Biochemist: Our target is a snaclec agkicetin-C subunit beta-like protein from Labridae, possibly a single domain of it: MEAVLVKENKTWEEALEYCRDRQSDLVSLMFEAAQKEVLKISNNSQTAQVWTGLRNLADSWLWVDGEKMMYQAWKGDEMPRCPALRHRCGALLPKEGRWESWDCTKKLNFVCHKFGGGN

The starting antibody Fv, numbered sequentially along each chain, is: VH: QVQLVESGGGVVQPGRSLRLSCAASGFTLSNYNMHWVRQAPGKGLEWVAIIRRLFGRQYYADSVKGRFTISRDNSKNTLHLQMNSLRAEDTAIYYCARVPTGYFGGNYSSDGYVWGQGTTVTVSS VL: QSVLTQPPSVSEAPRQRVTISCSGSSSNIDPDDVNWYQQFPGKAPKLLIYYANKRASGVSDRFSGSKSGTSASLAISGLQSEDEAYYYCAAWDSSRFRMVFGGGTKLTVL

The predicted pose of the binder on its target:
């Protein structure tokens, strides 16, 4: 499975819509191998962070594509609890290889799963 | 025109196996989450299984877990449901479906949602 | 017992408006979406509404959907005899990783 870095600055919701309009989703990093592949392409990002499919809903962190969260790579080695309302989206820090909760309204580059026509 | 056509239903004794097939036309099946949903005579809809478009992960209703296997054959654009150790309570019309899987279940795209016509499975002695 | 709760039946006179309720939980309808299906006897279900309030292609604007919190509604205006059917709500459940359906509501047009 391939991931696609989109070098356009969009809010988390705009990024999600962009991926979904192309028969994809914001990327899920549910295995360490998937994280490593996404980190490689994210080194080309124009922003310090990139949006992923991480979203906090009803006090739980979820992958927006519906995959189970098995692997975790939170900055500080601790899942954020009770993030502020605006900080309920997860970004990847490519240089650190870590995730953090971030302000969903910020415009960042983002990573989709492979666009339509793929598995 | 998107279409799903199920086949492989029939009458079998308890403990036996059946393999259902669902032929998709008008779209690439592996680009979408695909579901099996069943309906027992006179009853409502009961979700059975999903094969997800990303990574091909499968999830099952508790009532069929360990007995049923959902799969897809991308070269033939066909979805399958292998049903082992059939029980009387598995008697139903089985539908394959391309349906929304929820906003946070990977639901996207507004067009092409479709159900097949169904195939009937009867499990009786 | 269905994870989503719907009334077993509703009825209303022709040309009037009816609503069908669907109650769920914070693991499905709130914050996710809800879908509505129409099913005639002996036929496969047909998608009417997805994302709580968006009509599927080819569905009359007499059908509309909404949600508030963990509850959703399907509204049908200008009722016609051809609207007599079963109506099901459905949602993805993020804690169970599966679709959940309501028990269905039989609509009768008097």
């Amino acid at each position: 499975m391939e991931a696609v870095l989109v070098k356009e600055n969009k809010t988390w919701e705009e990024a999600l819509e962009y991926c979904r309009d192309r028969q994809s989703d914001l990327v899920s990093l549910m295995f360490e191998a998937a994280q490593k592949e996404v980190l490689k392409i994210s080194n080309n990002s124009q922003t310090a962070q990139v949006w992923t499919g991480l979203r906090n809903l009803a006090d739980s962190w979820l992958w927006v594509d519906g995959e189970k969260m098995m692997y975790q790579a939170w900055k500080g080695d601790e899942m954020p609890r009770c993030p502020a309302l605006r900080h309920r989206c997860g970004a990847l820090l490519p240089k650190e290889g870590r995730w953090e909760s971030w302000d969903c309204t910020k415009k960042l580059n983002f990573v989709c799963h492979k666009f339509g026509g793929g598995n | 025109q998107v279409q799903l056509v199920e086949s492989g239903g029939g009458v079998v004794q308890p403990g036996r196996s059946l393999r259902l097939s669902c032929a998709a036309s008008g779209f690439t099946l592996s680009n979408y989450n695909m579901h099996w949903v069943r309906q027992a005579p006179g009853k409502g809809l009961e979700w059975v299984a999903i094969i997800r478009r990303l990574f091909g992960r499968q999830y099952y209703a508790d009532s069929v877990k360990g007995r049923f296997t959902i799969s897809r054959d991308n070269s033939k654009n066909t979805l399958h449901l292998q049903m082992n150790s059939l029980r009387a309570e598995d008697t139903a019309i089985y539908y394959c479906a391309r349906v929304p899987t929820g906003y946070f279940g990977g639901n996207y795209s507004s067009d092409g949602y479709v159900w097949g016509q169904g195939t009937t499975v009867t499990v009786s002695s | 017992q269905s994870v989503l709760t719907q009334p077993p039946s509703v009825s209303e006179a022709p040309r009037q408006r009816v609503t069908i309720s669907c109650s769920g939980s914070s693991s499905n309808i709130d914050p996710d979406d809800v879908n509505w299906y129409q099913q005639f006897p002996g036929k496969a279900p047909k998608l009417l509404i997805y994302y709580a309030n968006k009509r599927a292609s080819g569905v009359s604007d007499r059908f509309s959907g909404s949600k508030s919190g963990t509850s959703a509604s399907l509204a049908i205006s200008g009722l016609q005899s051809e609207d007599e059917a079963y109506y099901y709500c459905a949602a993805w459940d993020s804690s169970r990783f599966r679709m959940v359906f309501g028990g269905g509501t039989k609509l009768t047009v008097l």

How does it sit?

Structural biologist: All structures and binding effects here are computed, with no measurements behind them. Heavy-chain CDR-H2 lies along target M30 and D65 to K68, with its R52 forming a salt bridge to target E67. In CDR-H3, Y103 and F104 reach target L16, R20, L57 and V64. Light-chain P31 rests on target L57, and light-chain F97 on target G66 to K68.

Biochemist: Heavy-chain F104 packs against target R55, L57 and V64. After F104D, how well does the antibody bind?

Structural biologist: Far less well, by prediction, with no reliable pose. A short, charged side chain probably suits this largely nonpolar patch poorly.

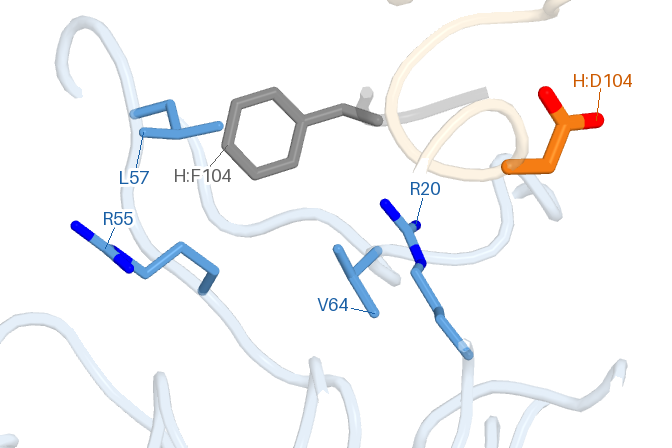
Heavy-chain F104D overlaid on the parent's pose near target R55, L57 and V64, with the old side chain gray, the new one orange and target residues blue. Here and below, any dashes link polar atoms that lie close in one sampled model; some don't hold up in repeat predictions, and the text doesn't count them.

Biochemist: Light-chain D32, in CDR-L1, makes no lasting contact. True or false: with D32G, the antibody binds less well than the parent.

Structural biologist: False; predicted binding improves, and this becomes the parent. The glycine makes no lasting contact either, but light-chain D30 and P31 now reach target A58, while heavy-chain Y32 and Y108 leave target Q23. Glycine may let the loop settle differently.

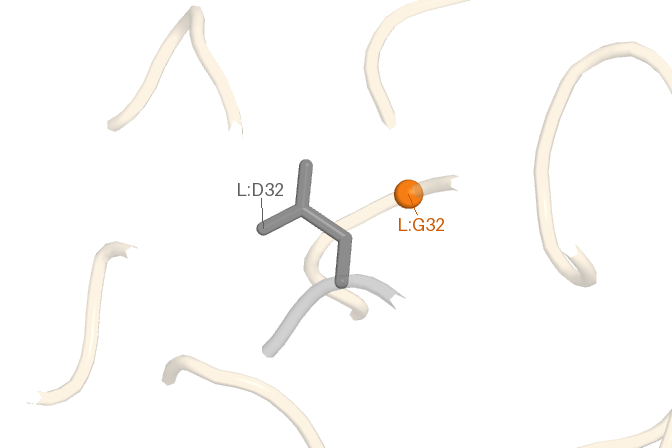
Light-chain D32G, with no target residue close enough to draw.

Biochemist: Heavy-chain G102 grazes target V64, D65 and G66. Would G102A be a gain or a loss?

Structural biologist: A predicted loss. The alanine packs on target D65 and heavy-chain Y108 hydrogen-bonds to target D25, but heavy-chain Y103 leaves target L57. The added methyl may shift the loop.

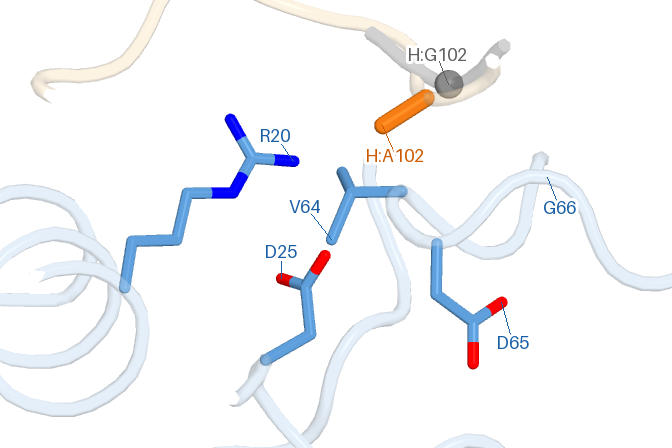
Heavy-chain G102A beside target V64, D65 and G66.

Biochemist: Heavy-chain R53 hydrogen-bonds to the backbone of target K114. Does the R53L variant gain or lose affinity?

Structural biologist: It is predicted to lose a great deal. Leucine finds no stable contact, perhaps because it lacks arginine's reach and charged tip.

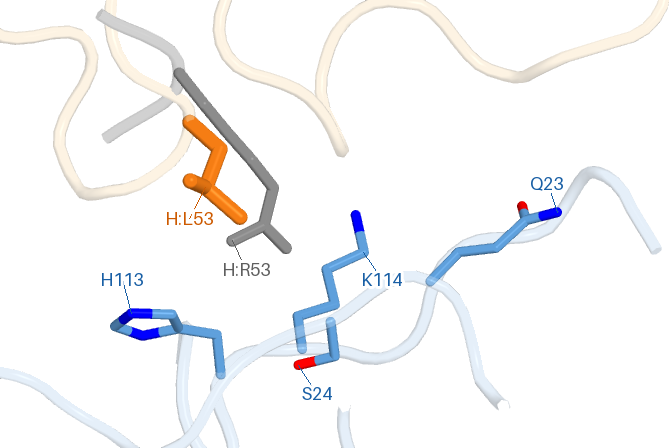
Heavy-chain R53L near target H113 and K114.

Biochemist: Besides its salt bridge, heavy-chain R52 bonds to target D65's backbone, while heavy-chain Y59 skims target E67 and K68. Is binding gained or reduced with heavy-chain R52S, R53I and Y59E?

Structural biologist: Greatly reduced in the model, with no dependable pose. Removing two positive charges and adding a negative one near target E67 may be responsible, though the three effects cannot be separated.

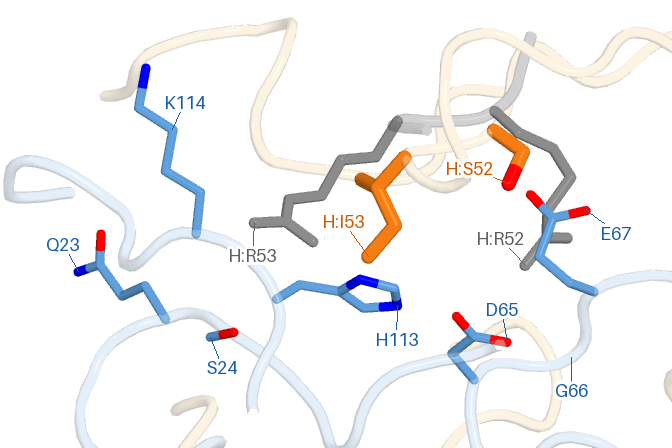
Heavy-chain R52S and R53I overlaid on the parent's pose near target D65, E67 and K114.

Biochemist: In this parent, heavy-chain F104 contacts target W12, L16, R55 and L57, and heavy-chain N107 brushes target E17. Would F104L with N107H disrupt binding?

Structural biologist: No, predicted binding is enhanced, and both carry forward. Leucine keeps those contacts and adds target V64, while histidine packs on target L16 and E17. Heavy-chain N31 also engages target G116 to G118. A closer fit at either mutated position could explain it.

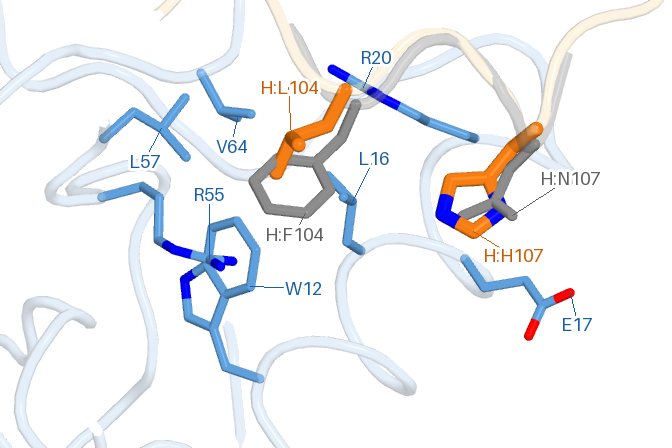
Heavy-chain F104L and N107H among target W12, L16, E17, L57 and V64.

Biochemist: Heavy-chain V99 grazes target N119, heavy-chain Y113 packs on it, and heavy-chain G102 still skims target V64 to G66. How does the antibody fare after V99I, G102A and Y113F?

Structural biologist: Probably better, so this is the new parent. The alanine packs on target D65, and heavy-chain R53 regains its bond to target K114. The isoleucine and phenylalanine make no firm contact, and heavy-chain N31 lets go. G102A scored a predicted loss alone, so its surroundings may matter, but the contacts do not explain the gain.

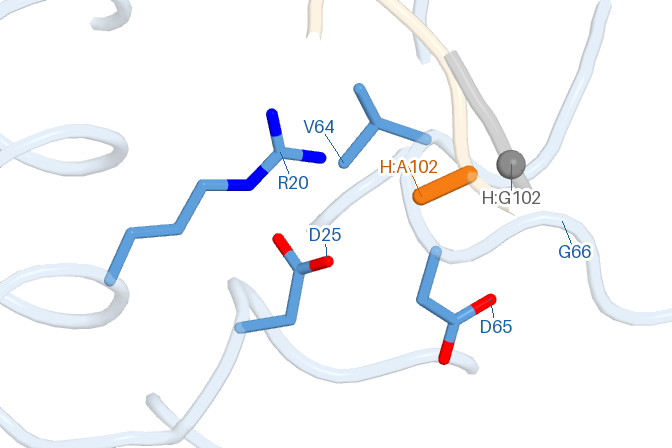
Heavy-chain G102A next to target V64, D65 and G66.

Biochemist: Heavy-chain R52 holds target D65 to E67, heavy-chain A102 touches target D65, and heavy-chain L104 sits against target W12, L57 and V64. True or false: R52K, A102G and L104F together weaken binding.

Structural biologist: True, and the predicted drop is large. Lysine keeps the hydrogen bond and salt bridge but leaves target G66. Glycine gives up the packing on target D65, and phenylalanine trades target V64 for E13 and L16. No single culprit stands out.

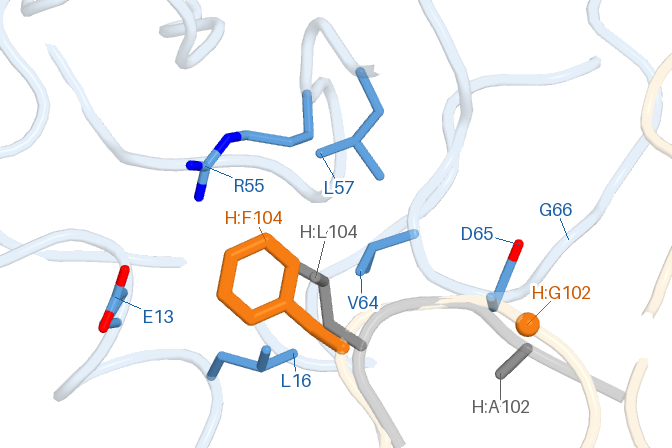
Heavy-chain A102G and L104F near target L16, L57, V64 and D65.

Biochemist: Heavy-chain F55 packs on target M30 and F31, and light-chain S94 just reaches target L62. Would heavy-chain F55G and L104R with light-chain S94N be a gain or a loss?

Structural biologist: A large predicted loss, without a trustworthy pose. Two hydrophobic contacts are replaced at once, and the new arginine would sit near target R20 and R55, so either heavy-chain mutation could be costly.

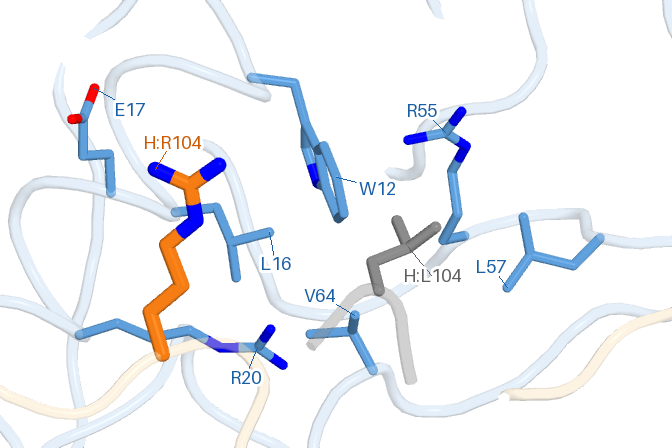
Heavy-chain L104R overlaid on the parent's pose near target W12, R20, R55 and L57.

Biochemist: Take heavy-chain L104G alone, at the leucine covering target W12, R55, L57 and V64. Does affinity rise or fall?

Structural biologist: Predicted affinity falls sharply. Glycine only skims the patch, and heavy-chain A102 and Y108 and light-chain P31 also lose contacts. The leucine's bulk seems to brace its neighbors.

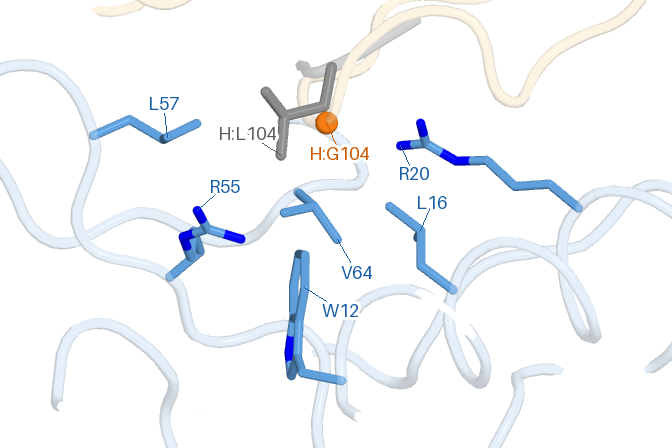
Heavy-chain L104G facing target W12, R55, L57 and V64.

Biochemist: Heavy-chain Y32 and R53 bond to the backbone of target N119 and K114 respectively, and heavy-chain T101 grazes target D65 and G66. Is binding gained or reduced with Y32F, R53F and T101I?

Structural biologist: Much reduced, by prediction. Both hydrogen bonds go, although heavy-chain F32 packs on target G118. The isoleucine still only grazes, and other CDR-H3 contacts loosen. Losing the arginine may suffice, given R53L, but it is not isolated here.

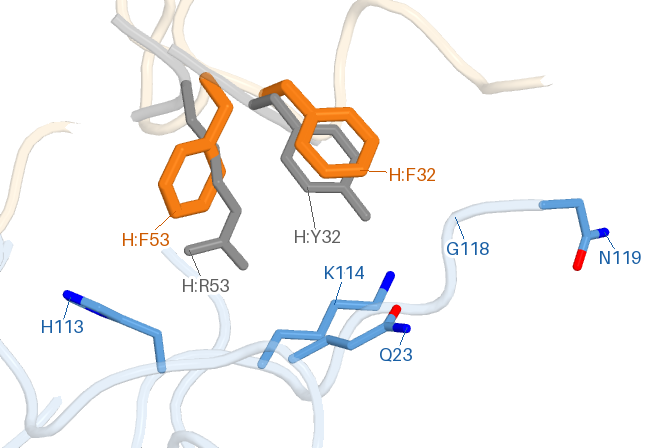
Heavy-chain Y32F and R53F near target K114, G118 and N119.

Biochemist: Heavy-chain Y108 packs against and hydrogen-bonds to target R20, and light-chain D30 touches target A58. Would Y108L with D30S disrupt binding?

Structural biologist: Yes, severely in the model. Neither replacement holds a contact, and heavy-chain R53 loses its bond. Tyrosine's ring and hydroxyl plausibly suit the target arginine, though the light-chain mutation may contribute.

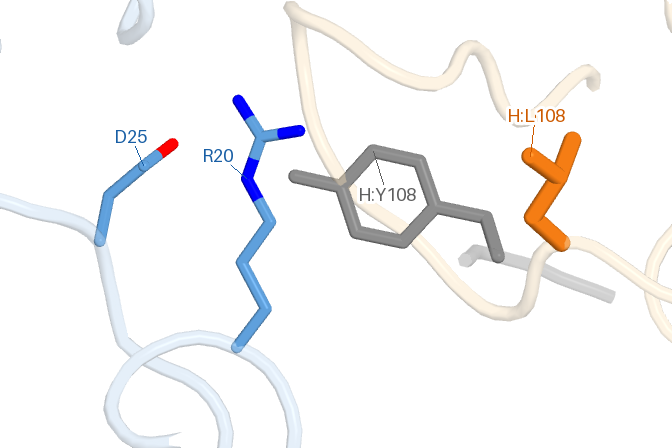
Heavy-chain Y108L near target R20 and D25.

Biochemist: Light-chain P31 lies on target L57 and A58. How well does the antibody bind with P31I, plus heavy-chain A102G and Y108D at the contacts with target D65 and R20?

Structural biologist: Probably less well. Isoleucine adds target L62, but light-chain D30 leaves target A58 and the glycine barely reaches the surface. The aspartate forms no lasting pair with target R20, so opposite charge alone seems insufficient.

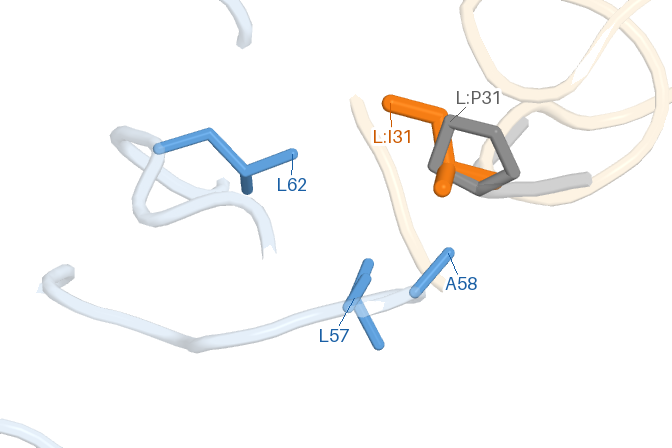
Light-chain P31I against target L57, A58 and L62.

Biochemist: Heavy-chain Y103 covers target L57, L62, V64 and G66, heavy-chain Y59 packs on target K68, and heavy-chain R53 holds target K114. True or false: R53P, Y59F and Y103H together weaken binding.

Structural biologist: True; predicted binding is far weaker, with no credible pose. Proline may distort CDR-H2 and histidine offers less nonpolar surface, but the blame cannot be apportioned.

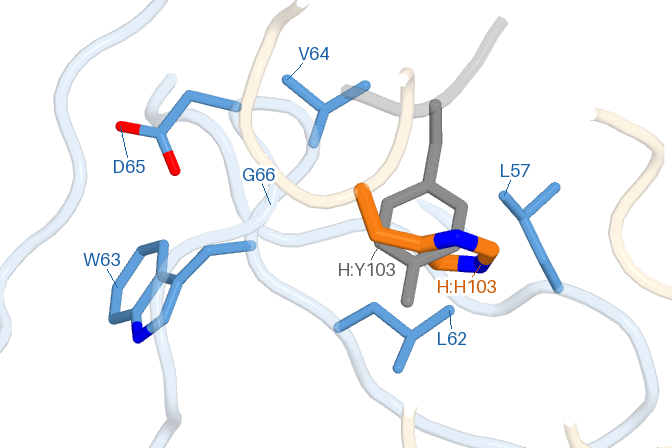
Heavy-chain Y103H overlaid on the parent's pose near target L57, L62 and V64.

Biochemist: Would heavy-chain R53K, at the bond to target K114, be a gain or a loss?

Structural biologist: Neither; predicted binding is about the same, and the parent stays. Lysine drops that bond and only brushes target Q23 and S24. A long, positive side chain may therefore matter more than the bond itself.

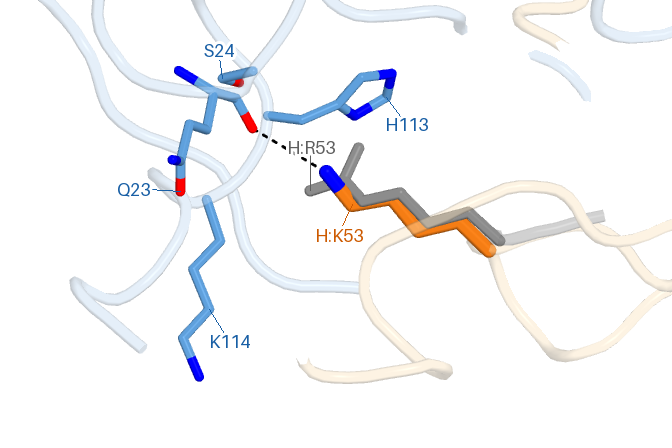
Heavy-chain R53K near target Q23, S24 and K114.

Biochemist: And with heavy-chain R53H at that same contact, does the variant gain or lose affinity?

Structural biologist: It loses heavily in the prediction, and its pose is uncertain. Histidine is shorter and mostly neutral, which fits that reading.

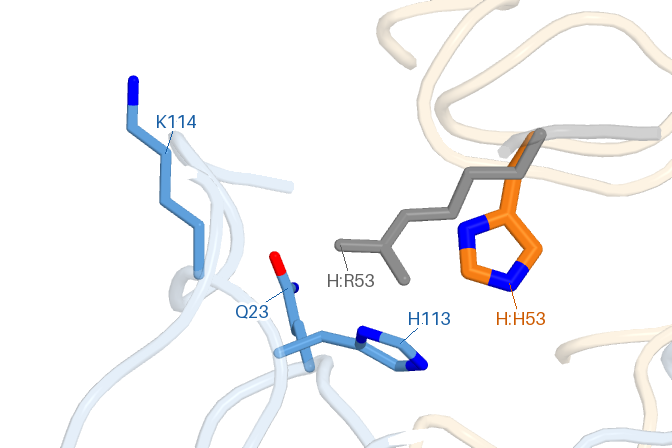
Heavy-chain R53H overlaid on the parent's pose near target Q23, H113 and K114.

Biochemist: Which design is best overall?

Structural biologist: The one carrying light-chain D32G and heavy-chain V99I, G102A, F104L, N107H and Y113F. It is predicted to bind far better than the start, with a confidently modelled interface. Its sequence is: VH: QVQLVESGGGVVQPGRSLRLSCAASGFTLSNYNMHWVRQAPGKGLEWVAIIRRLFGRQYYADSVKGRFTISRDNSKNTLHLQMNSLRAEDTAIYYCARIPTAYLGGHYSSDGFVWGQGTTVTVSS VL: QSVLTQPPSVSEAPRQRVTISCSGSSSNIDPGDVNWYQQFPGKAPKLLIYYANKRASGVSDRFSGSKSGTSASLAISGLQSEDEAYYYCAAWDSSRFRMVFGGGTKLTVL

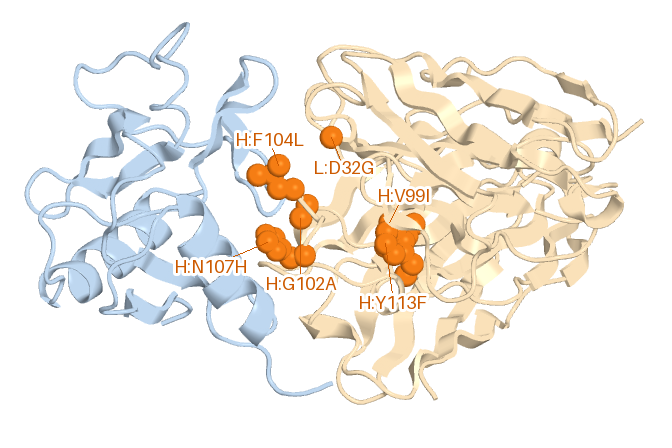
The final complex, with the target pale blue, the antibody pale orange and side chains that differ from the start as orange spheres.

Biochemist: What does this target want from a binder?

Structural biologist: The predictions favor nonpolar bulk on the target's W12, L57, L62 and V64 surface, supplied by heavy-chain L104 and Y103. They also favor a long, positive side chain, arginine or lysine, at heavy-chain 53, and glycine over aspartate at light-chain 32.

The best model also sets heavy-chain R52 against target E67, heavy-chain F55 against target M30 and F31, and heavy-chain Y108 against target R20. These look worth keeping, though each was changed only alongside other mutations. Alanine at heavy-chain 102 appears to depend on context.

The predictions argue against charge or an empty space at heavy-chain 104, against neutral replacements at heavy-chain 53, and against assuming that an added contact means tighter binding.